# Shaping a nanobody against a ThiS family protein

The target is a ThiS family protein from unclassified Chloroflexota: MNVLVEFAGISRVLTGVRDLPFSLEPGTSYRDLIRQLGTRFPALVGQVITPDGDALIPENKIALNGRRMIQESEMDTFPCEGDRLVLMSILAGG

The starting nanobody, numbered sequentially along its chain: QVQLVESGGGLVQAGGSLRLSCAASGSISDVIYMGWYRQAPGKQRELVAAIFSDGSTIYADSVKGRFTLSRDNAKNTVYLQMNSLKPEDTAVYYCNVDKGPEYWGQGTQVTVSS

Predicted starting complex, target first:
């Protein structure tokens, strides 16, 4: 299953890339994706991802296909083939 | 490089409407999103609405059903239609484009009197 992760704002600064395609195993949840992002980009941990590596720090959100923000209660649900996931902040530093 | 110029802010009574415009000079054909943030005194700058590359939109919960974001590609402009304004909507509104690099306008003041 393939998804596209786009990094907006501080996430782009910390990862050094605008976007990254992911090939996910079936049954990969948003929580699992957050863990993979923290492993791939350690700089996100403590700034965008919680120190435990399994959640987003509250101002950071995943926007699903530009239609809605994934809620904390939905983190154990699953993205679908072709999803576009934008990692962004609802608060800006500037 | 992208330069952003906001207009349309002002003073309005509660229940009123305003339409904000953000004209971009430079390419916006390859954006992650375009939209609006706002900053009230003593608060952090917060997301109001964003329109993504595929034309889909998201809104802060506090403005859903009252604000509408739209994009005119021919004019290289985004609009924020703000209806049913409340005193809580009083803030400086900033246009924002994220292409990887972020670009910000200078802001336009919206003041909603009770």
């Amino acid at each position: 299953m393939n998804v596209l992760v786009e990094f907006a704002g501080i996430s782009r600064v910390l990862t050094g890339v605008r976007d990254l395609p992911f090939s996910l195993e079936p049954g990969t949840s948003y929580r699992d994706l957050i863990r993979q992002l923290g492993t791939r980009f350690p700089a996100l941990v403590g700034q965008v991802i919680t120190p435990d590596g399994d959640a987003l720090i509250p101002e950071n959100k995943i926007a699903l296909n530009g239609r809605r923000m994934i809620q904390e209660s939905e983190m154990d649900t699953f993205p679908c083939e072709g999803d576009r996931l934008v990692l962004m902040s609802i608060l800006a530093g500037g | 490089q992208v330069q952003l110029v906001e207009s349309g802010g002002g003073l309005v009574q509660a229940g009123g409407s305003l339409r904000l415009s953000c004209a971009a000079s430079g390419s916006i054909s390859d954006v992650i999103y375009m939209g609006w943030y706002r900053q009230a005194p003593g608060k952090q700058r917060e997301l109001v609405a964003a329109i993504f590359s595929d034309g889909s939109t998201i809104y802060a919960d506090s403005v859903k059903g009252r604000f509408t974001l739209s994009r005119d590609n021919a004019k290289n402009t985004v609009y924020l239609q703000m209806n049913s304004l409340k005193p809580e909507d009083t803030a400086v509104y900033y246009c924002n484009v994220d292409k990887g690099p972020e670009y910000w306008g200078q802001g336009t003041q919206v003041t909603v009197s009770s």

All structures and binding effects here come from computer prediction, not laboratory measurement.

## CDR1 and CDR2

Is the binder weaker or stronger with I32K and Y33I? Much weaker, by prediction. In the starting design, binder I32 rests against target E6, R18 and V86, and Y33 against target M88. The variant has no reliable placement on the target. A positive charge beside target R18 or the loss of the aromatic ring could be responsible.

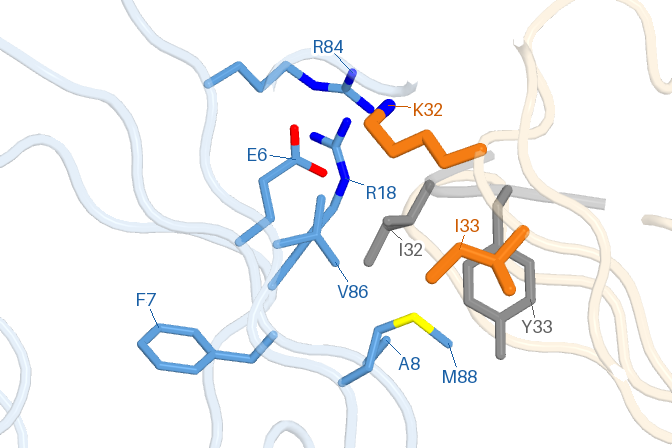
I32K and Y33I near target E6, R18, V86 and M88, with old side chains gray, new ones orange and target residues blue. These views use one predicted model apiece and draw its polar contacts as dashes; some don't hold up in repeat predictions, and the text doesn't count them.

Do D30E and S53G together strengthen the binder's hold? No, predicted binding gets far weaker. Binder D30 makes a salt bridge and a backbone hydrogen bond with target R18, which the longer glutamate only grazes. Position 53 loses its faint contact with target R84, and neighboring D54 loses its salt bridge there. Keeping a charge, it seems, does not guarantee keeping its geometry.

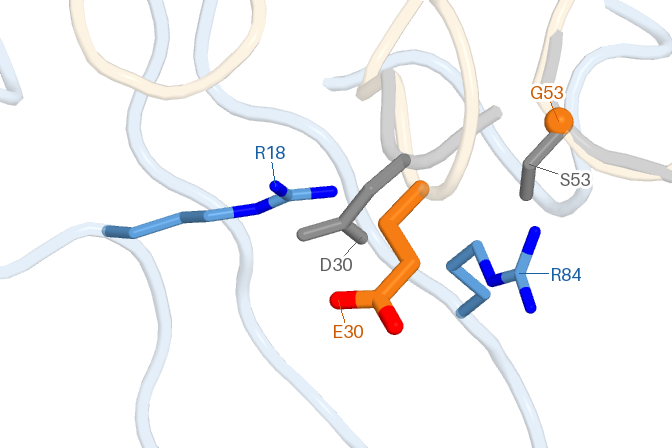
D30E and S53G with target R18 and R84.

## CDR3 and CDR2

Suppose we claim that D54S, K99E and G100L would impair recognition of the target. True? Not true; predicted recognition improves, and this variant becomes the parent, the design that receives the next swaps.

Binder K99 had a backbone hydrogen bond to target R18, whereas E99 lies against target G9 and A92 and hydrogen-bonds to the backbone of S89. L100 trades glycine's backbone bond to target R12 for packing against it, and binder D98 now touches R12 too. S54 gives up the salt bridge to target R84. An acid may suit this arginine-bearing surface better than lysine, and leucine can cover an arginine's hydrocarbon stem, but no single swap can take the credit.

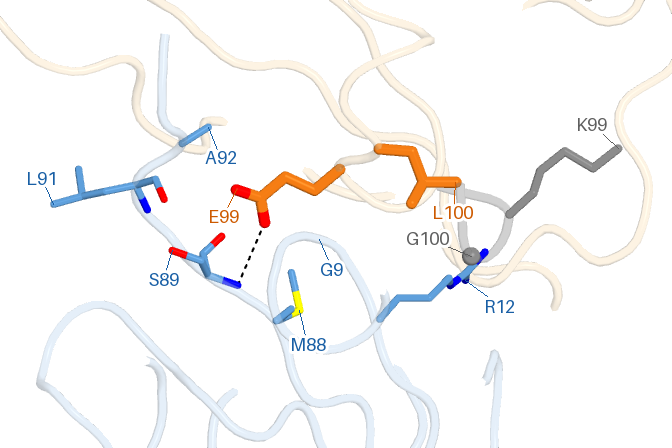
K99E and G100L near target G9, R12, S89 and A92, with the old binder laid onto the new pose.

What happens when this parent carries F52S, T57S and L100R? Binding probably deteriorates sharply, and no dependable pose emerges. Binder F52 covered target G66 and V86, which a small, polar serine could hardly do. Arginine at 100 would bring a like charge toward target R12. T57 only brushed target G66 and R67, making it a less obvious suspect.

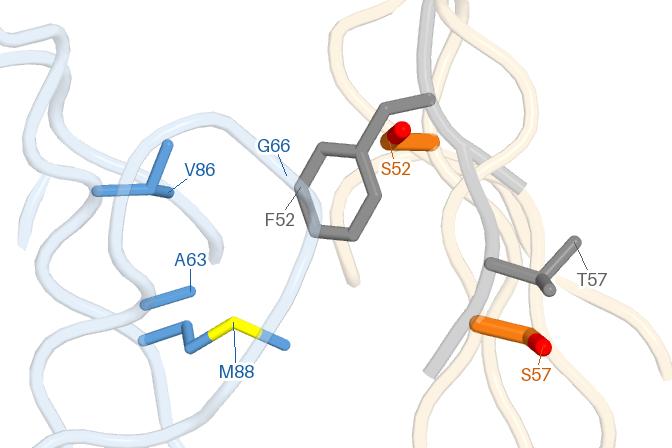
F52S and T57S near target A63, G66, V86 and M88.

## The surface around target R18, V86 and M88

With D30G, I32L and F52L, is the binder stronger or weaker? Far weaker, according to the prediction, with its position left uncertain. The parent's D30 and I32 both meet target R18, while I32 and F52 share target V86. Both leucines remain hydrophobic, so shape may matter as well as greasiness, although removing the side chain at 30 could also explain the loss.

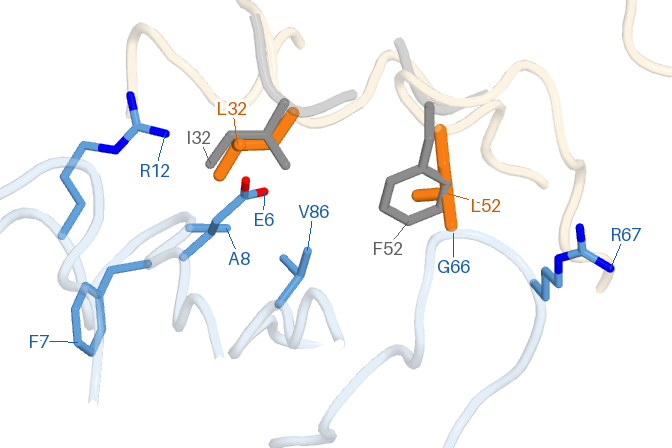
I32L and F52L near target E6, R12, G66 and V86.

Does the pair V31D and I58V tighten the grip? No, predicted binding weakens greatly, and the complex cannot be modelled with confidence. Binder V31 scarcely reaches target R18, but I58 lies along target G66, R67, R68 and M69. Valine is one carbon shorter and may cover that stretch poorly; the new charge at 31 may also disturb CDR1.

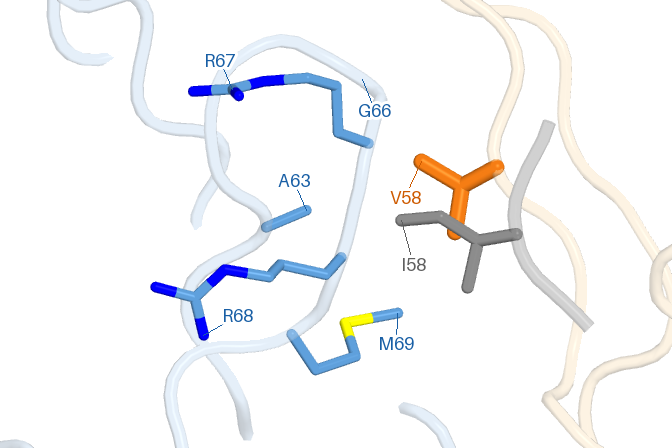
I58V beside target G66, R67, R68 and M69.

Would it be true to say that I32D, S56T and L100Y impair recognition? True, predicted recognition suffers badly, leaving no trustworthy pose. Aspartate at 32 replaces a hydrophobic contact with target V86 and puts an acid near target E6. Tyrosine is bulkier than the leucine against target R12, while binder S56 had only glancing contact with target N65, G66 and R67. Position 32 offers the clearest chemical mismatch.

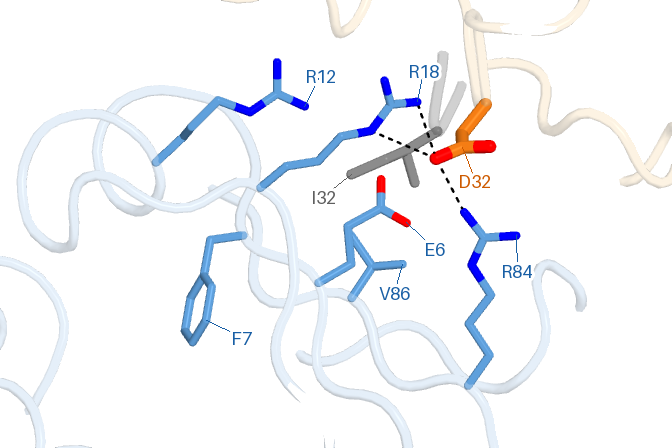
I32D near target E6, R18 and V86.

What becomes of binding with D30F and L100F? It probably falls a long way. Binder F30 keeps the backbone hydrogen bond to target R18 but loses aspartate's packing there, and F100 still leans on target R12. These modest contact changes do not explain so large a drop, though losing a negative charge near the arginines may contribute.

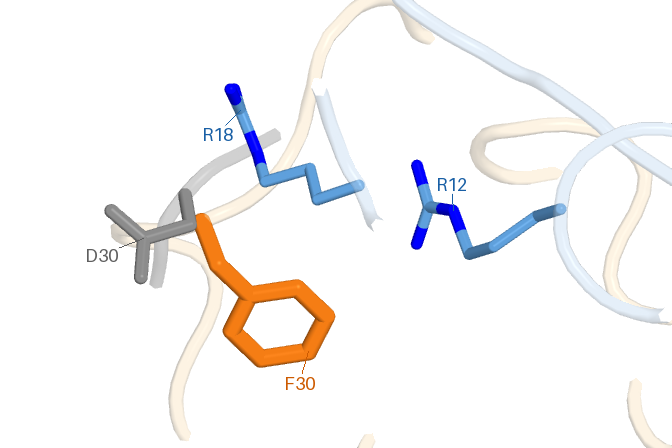
D30F with target R12 and R18.

Weaker or stronger, the binder with Y33E, T57H and L100D? Much weaker in the prediction, which finds no convincing arrangement. The parent's Y33 covers target A8, V86 and M88, a nonpolar patch where glutamate would likely be costly to bury. Aspartate at 100 might attract target R12 but removes leucine's hydrophobic surface. Histidine adds bulk where binder T57 hardly met the target.

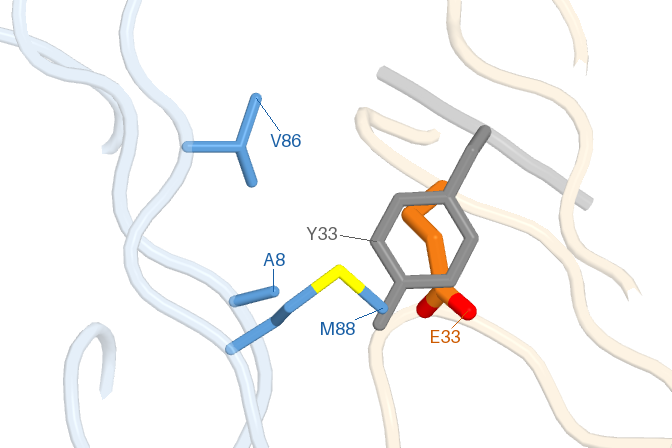
Y33E beside target A8, V86 and M88.

Do I32M, F52T and E99S help the binder hold on? No, binding is expected to be far weaker, and the pose is unresolved. The swaps alter both binder I32 and F52, which sit against target V86, and shorten the glutamate that bonds to the target S89 backbone. Threonine probably offers too little surface at 52, as serine and leucine may have, but its effect is not isolated.

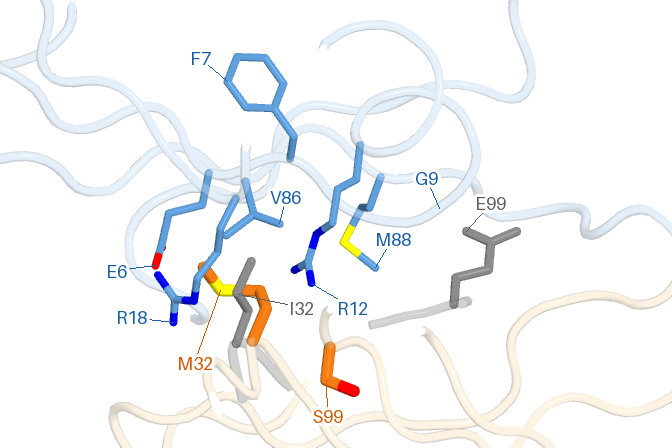
I32M and E99S near target E6, G9, R18 and V86, with the variant laid onto the earlier design's pose.

Someone says that V31A and Y33F would impair recognition. Is that true? Not true; recognition is predicted to improve, and this variant is the new parent. Binder A31 skims target R18 as valine did, and F33 covers the same target A8, V86 and M88 as tyrosine. The contacts therefore do not explain the gain. Dropping a hydroxyl while keeping the ring may suit this nonpolar patch, but the smaller residue at 31 could matter too.

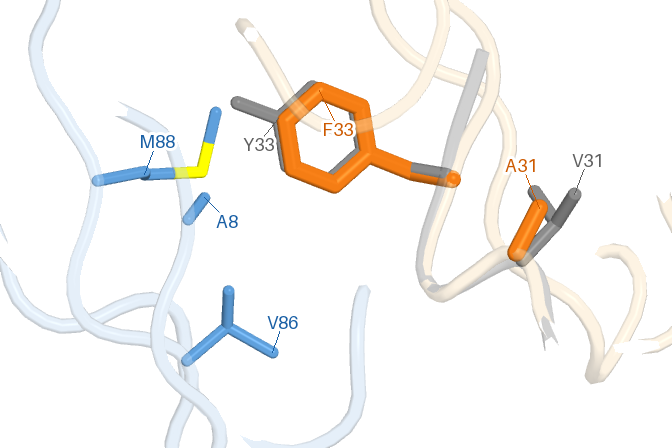
Y33F and V31A, shown with target A8, V86 and M88.

## Contacts at target G9, R12, S89 and G66

What happens to binding when the binder carries M34T and E99N? It probably deteriorates severely. Position 34 has no lasting target contact either way, so any effect there is likely indirect. In this parent, E99 lies against target M88 and S89 and bonds to the S89 backbone; N99 merely brushes target R12 and R18. Binder D98 also swaps its backbone-to-backbone bond with target G9 for a different hydrogen bond, suggesting that CDR3 shifts.

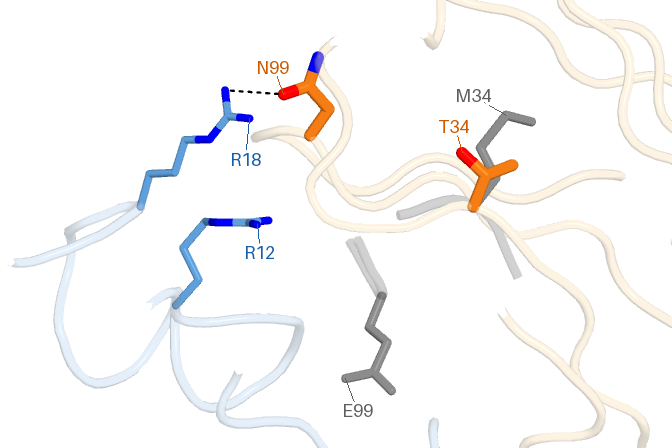
E99N and M34T, shown with target R12 and R18, with the old binder laid onto the new pose.

Do T57I and D98Q leave the binder weaker or stronger? Far weaker, as modelled. Position 57 stays at the fringe of target G66. The parent's D98 has a salt bridge to target R12 and a backbone-to-backbone bond with G9. Neutral Q98 loses both, instead touching target A8 and bonding differently to the G9 backbone. Binder E99 also loses its bond to target S89, so the two acids may work together.

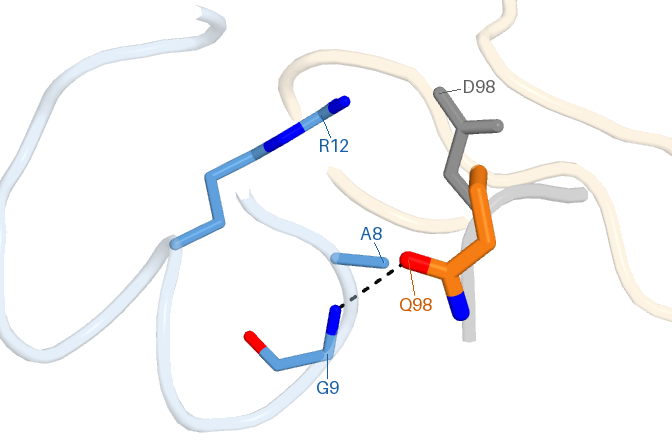
D98Q with target A8, G9 and R12.

Does combining D98Q with E99N strengthen the hold? No, predicted binding drops steeply, with no credible pose. These swaps neutralize both the binder acid paired with target R12 and the one reaching target S89. Amides can still form hydrogen bonds, but apparently cannot stand in for this pair.

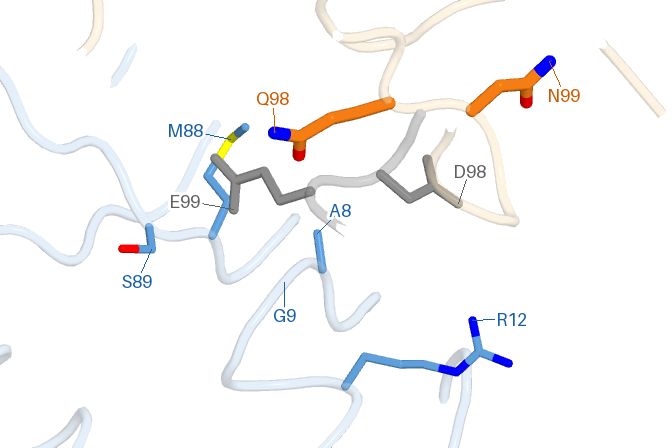
D98Q and E99N near target G9, R12, M88 and S89.

S56G, T57I and D98Q would impair recognition: true or false? True by prediction, though less severely than T57I and D98Q alone. The links to target R12 from position 98 and to target S89 from E99 are again lost. Binder G56 touches target G66 more lightly than serine did, but I57 now makes a backbone-to-backbone bond with it. Since S56G is the only difference between those two variants, glycine's flexibility may allow this partial recovery.

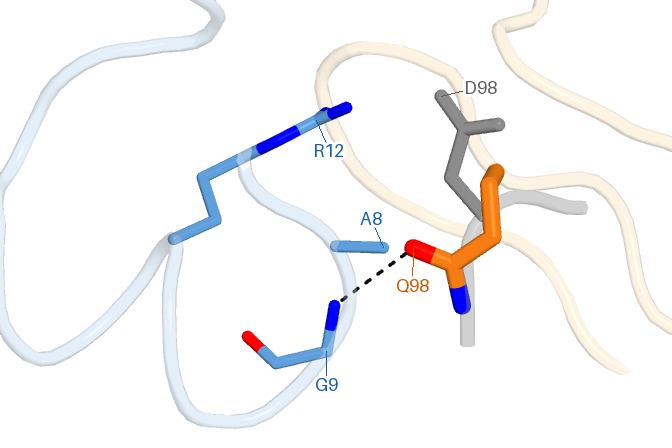
D98Q beside target A8, G9 and R12.

How does binding respond to S54N and P101V? It probably deteriorates. Binder N54 turns a faint contact with target N65 into a hydrogen bond to its backbone, and V101 just reaches target R12, which proline did not steadily touch. Yet binder D98 loses its packing on R12 and its backbone-to-backbone bond with target G9, and F33 leaves target V86. Proline may have been bracing CDR3, though neither swap is tested alone.

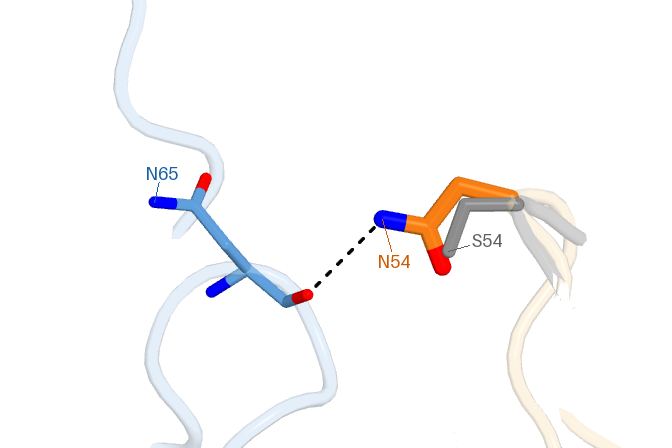
S54N with target N65.

## The whole interface

The best design carries V31A, Y33F, D54S, K99E and G100L. It is predicted to bind far better than the start, with a confidently modelled interface: QVQLVESGGGLVQAGGSLRLSCAASGSISDAIFMGWYRQAPGKQRELVAAIFSSGSTIYADSVKGRFTLSRDNAKNTVYLQMNSLKPEDTAVYYCNVDELPEYWGQGTQVTVSS

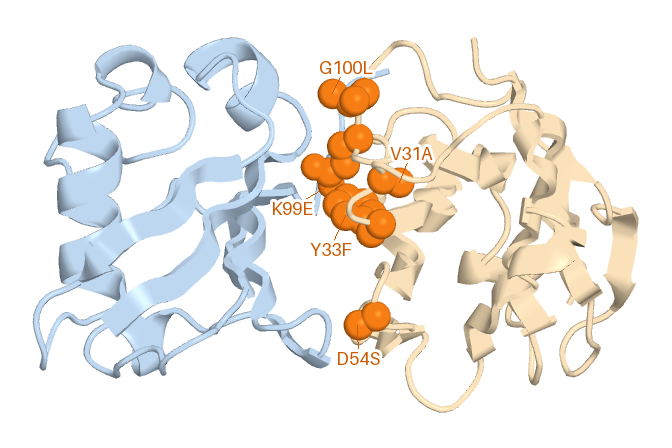
The final complex, with the target pale blue, the binder pale orange and side chains that differ from the start as orange spheres.

What, then, does this target want? The predictions favor hydrophobic cover for target A8, V86 and M88, shared among binder I32, F33 and F52, with I58 along target G66 to M69. In CDR3 they favor acids at 98 and 99, reaching target R12 and the S89 backbone, with leucine at 100 against R12. Aspartate remains the preferred residue at binder 30, beside target R18. Framework residues Y37, Q44, R45, L47 and W104 hold target I90 to A92, although none was varied.

The predictions discourage charges at binder 32 and 33, smaller side chains at 52 and 58, and neutralizing the CDR3 acids. Because every variant combines swaps, these preferences remain inferences. They also caution against chasing single contacts: the best design does without the salt bridge to target R84, while a variant that gains a hydrogen bond to target N65 fares worse.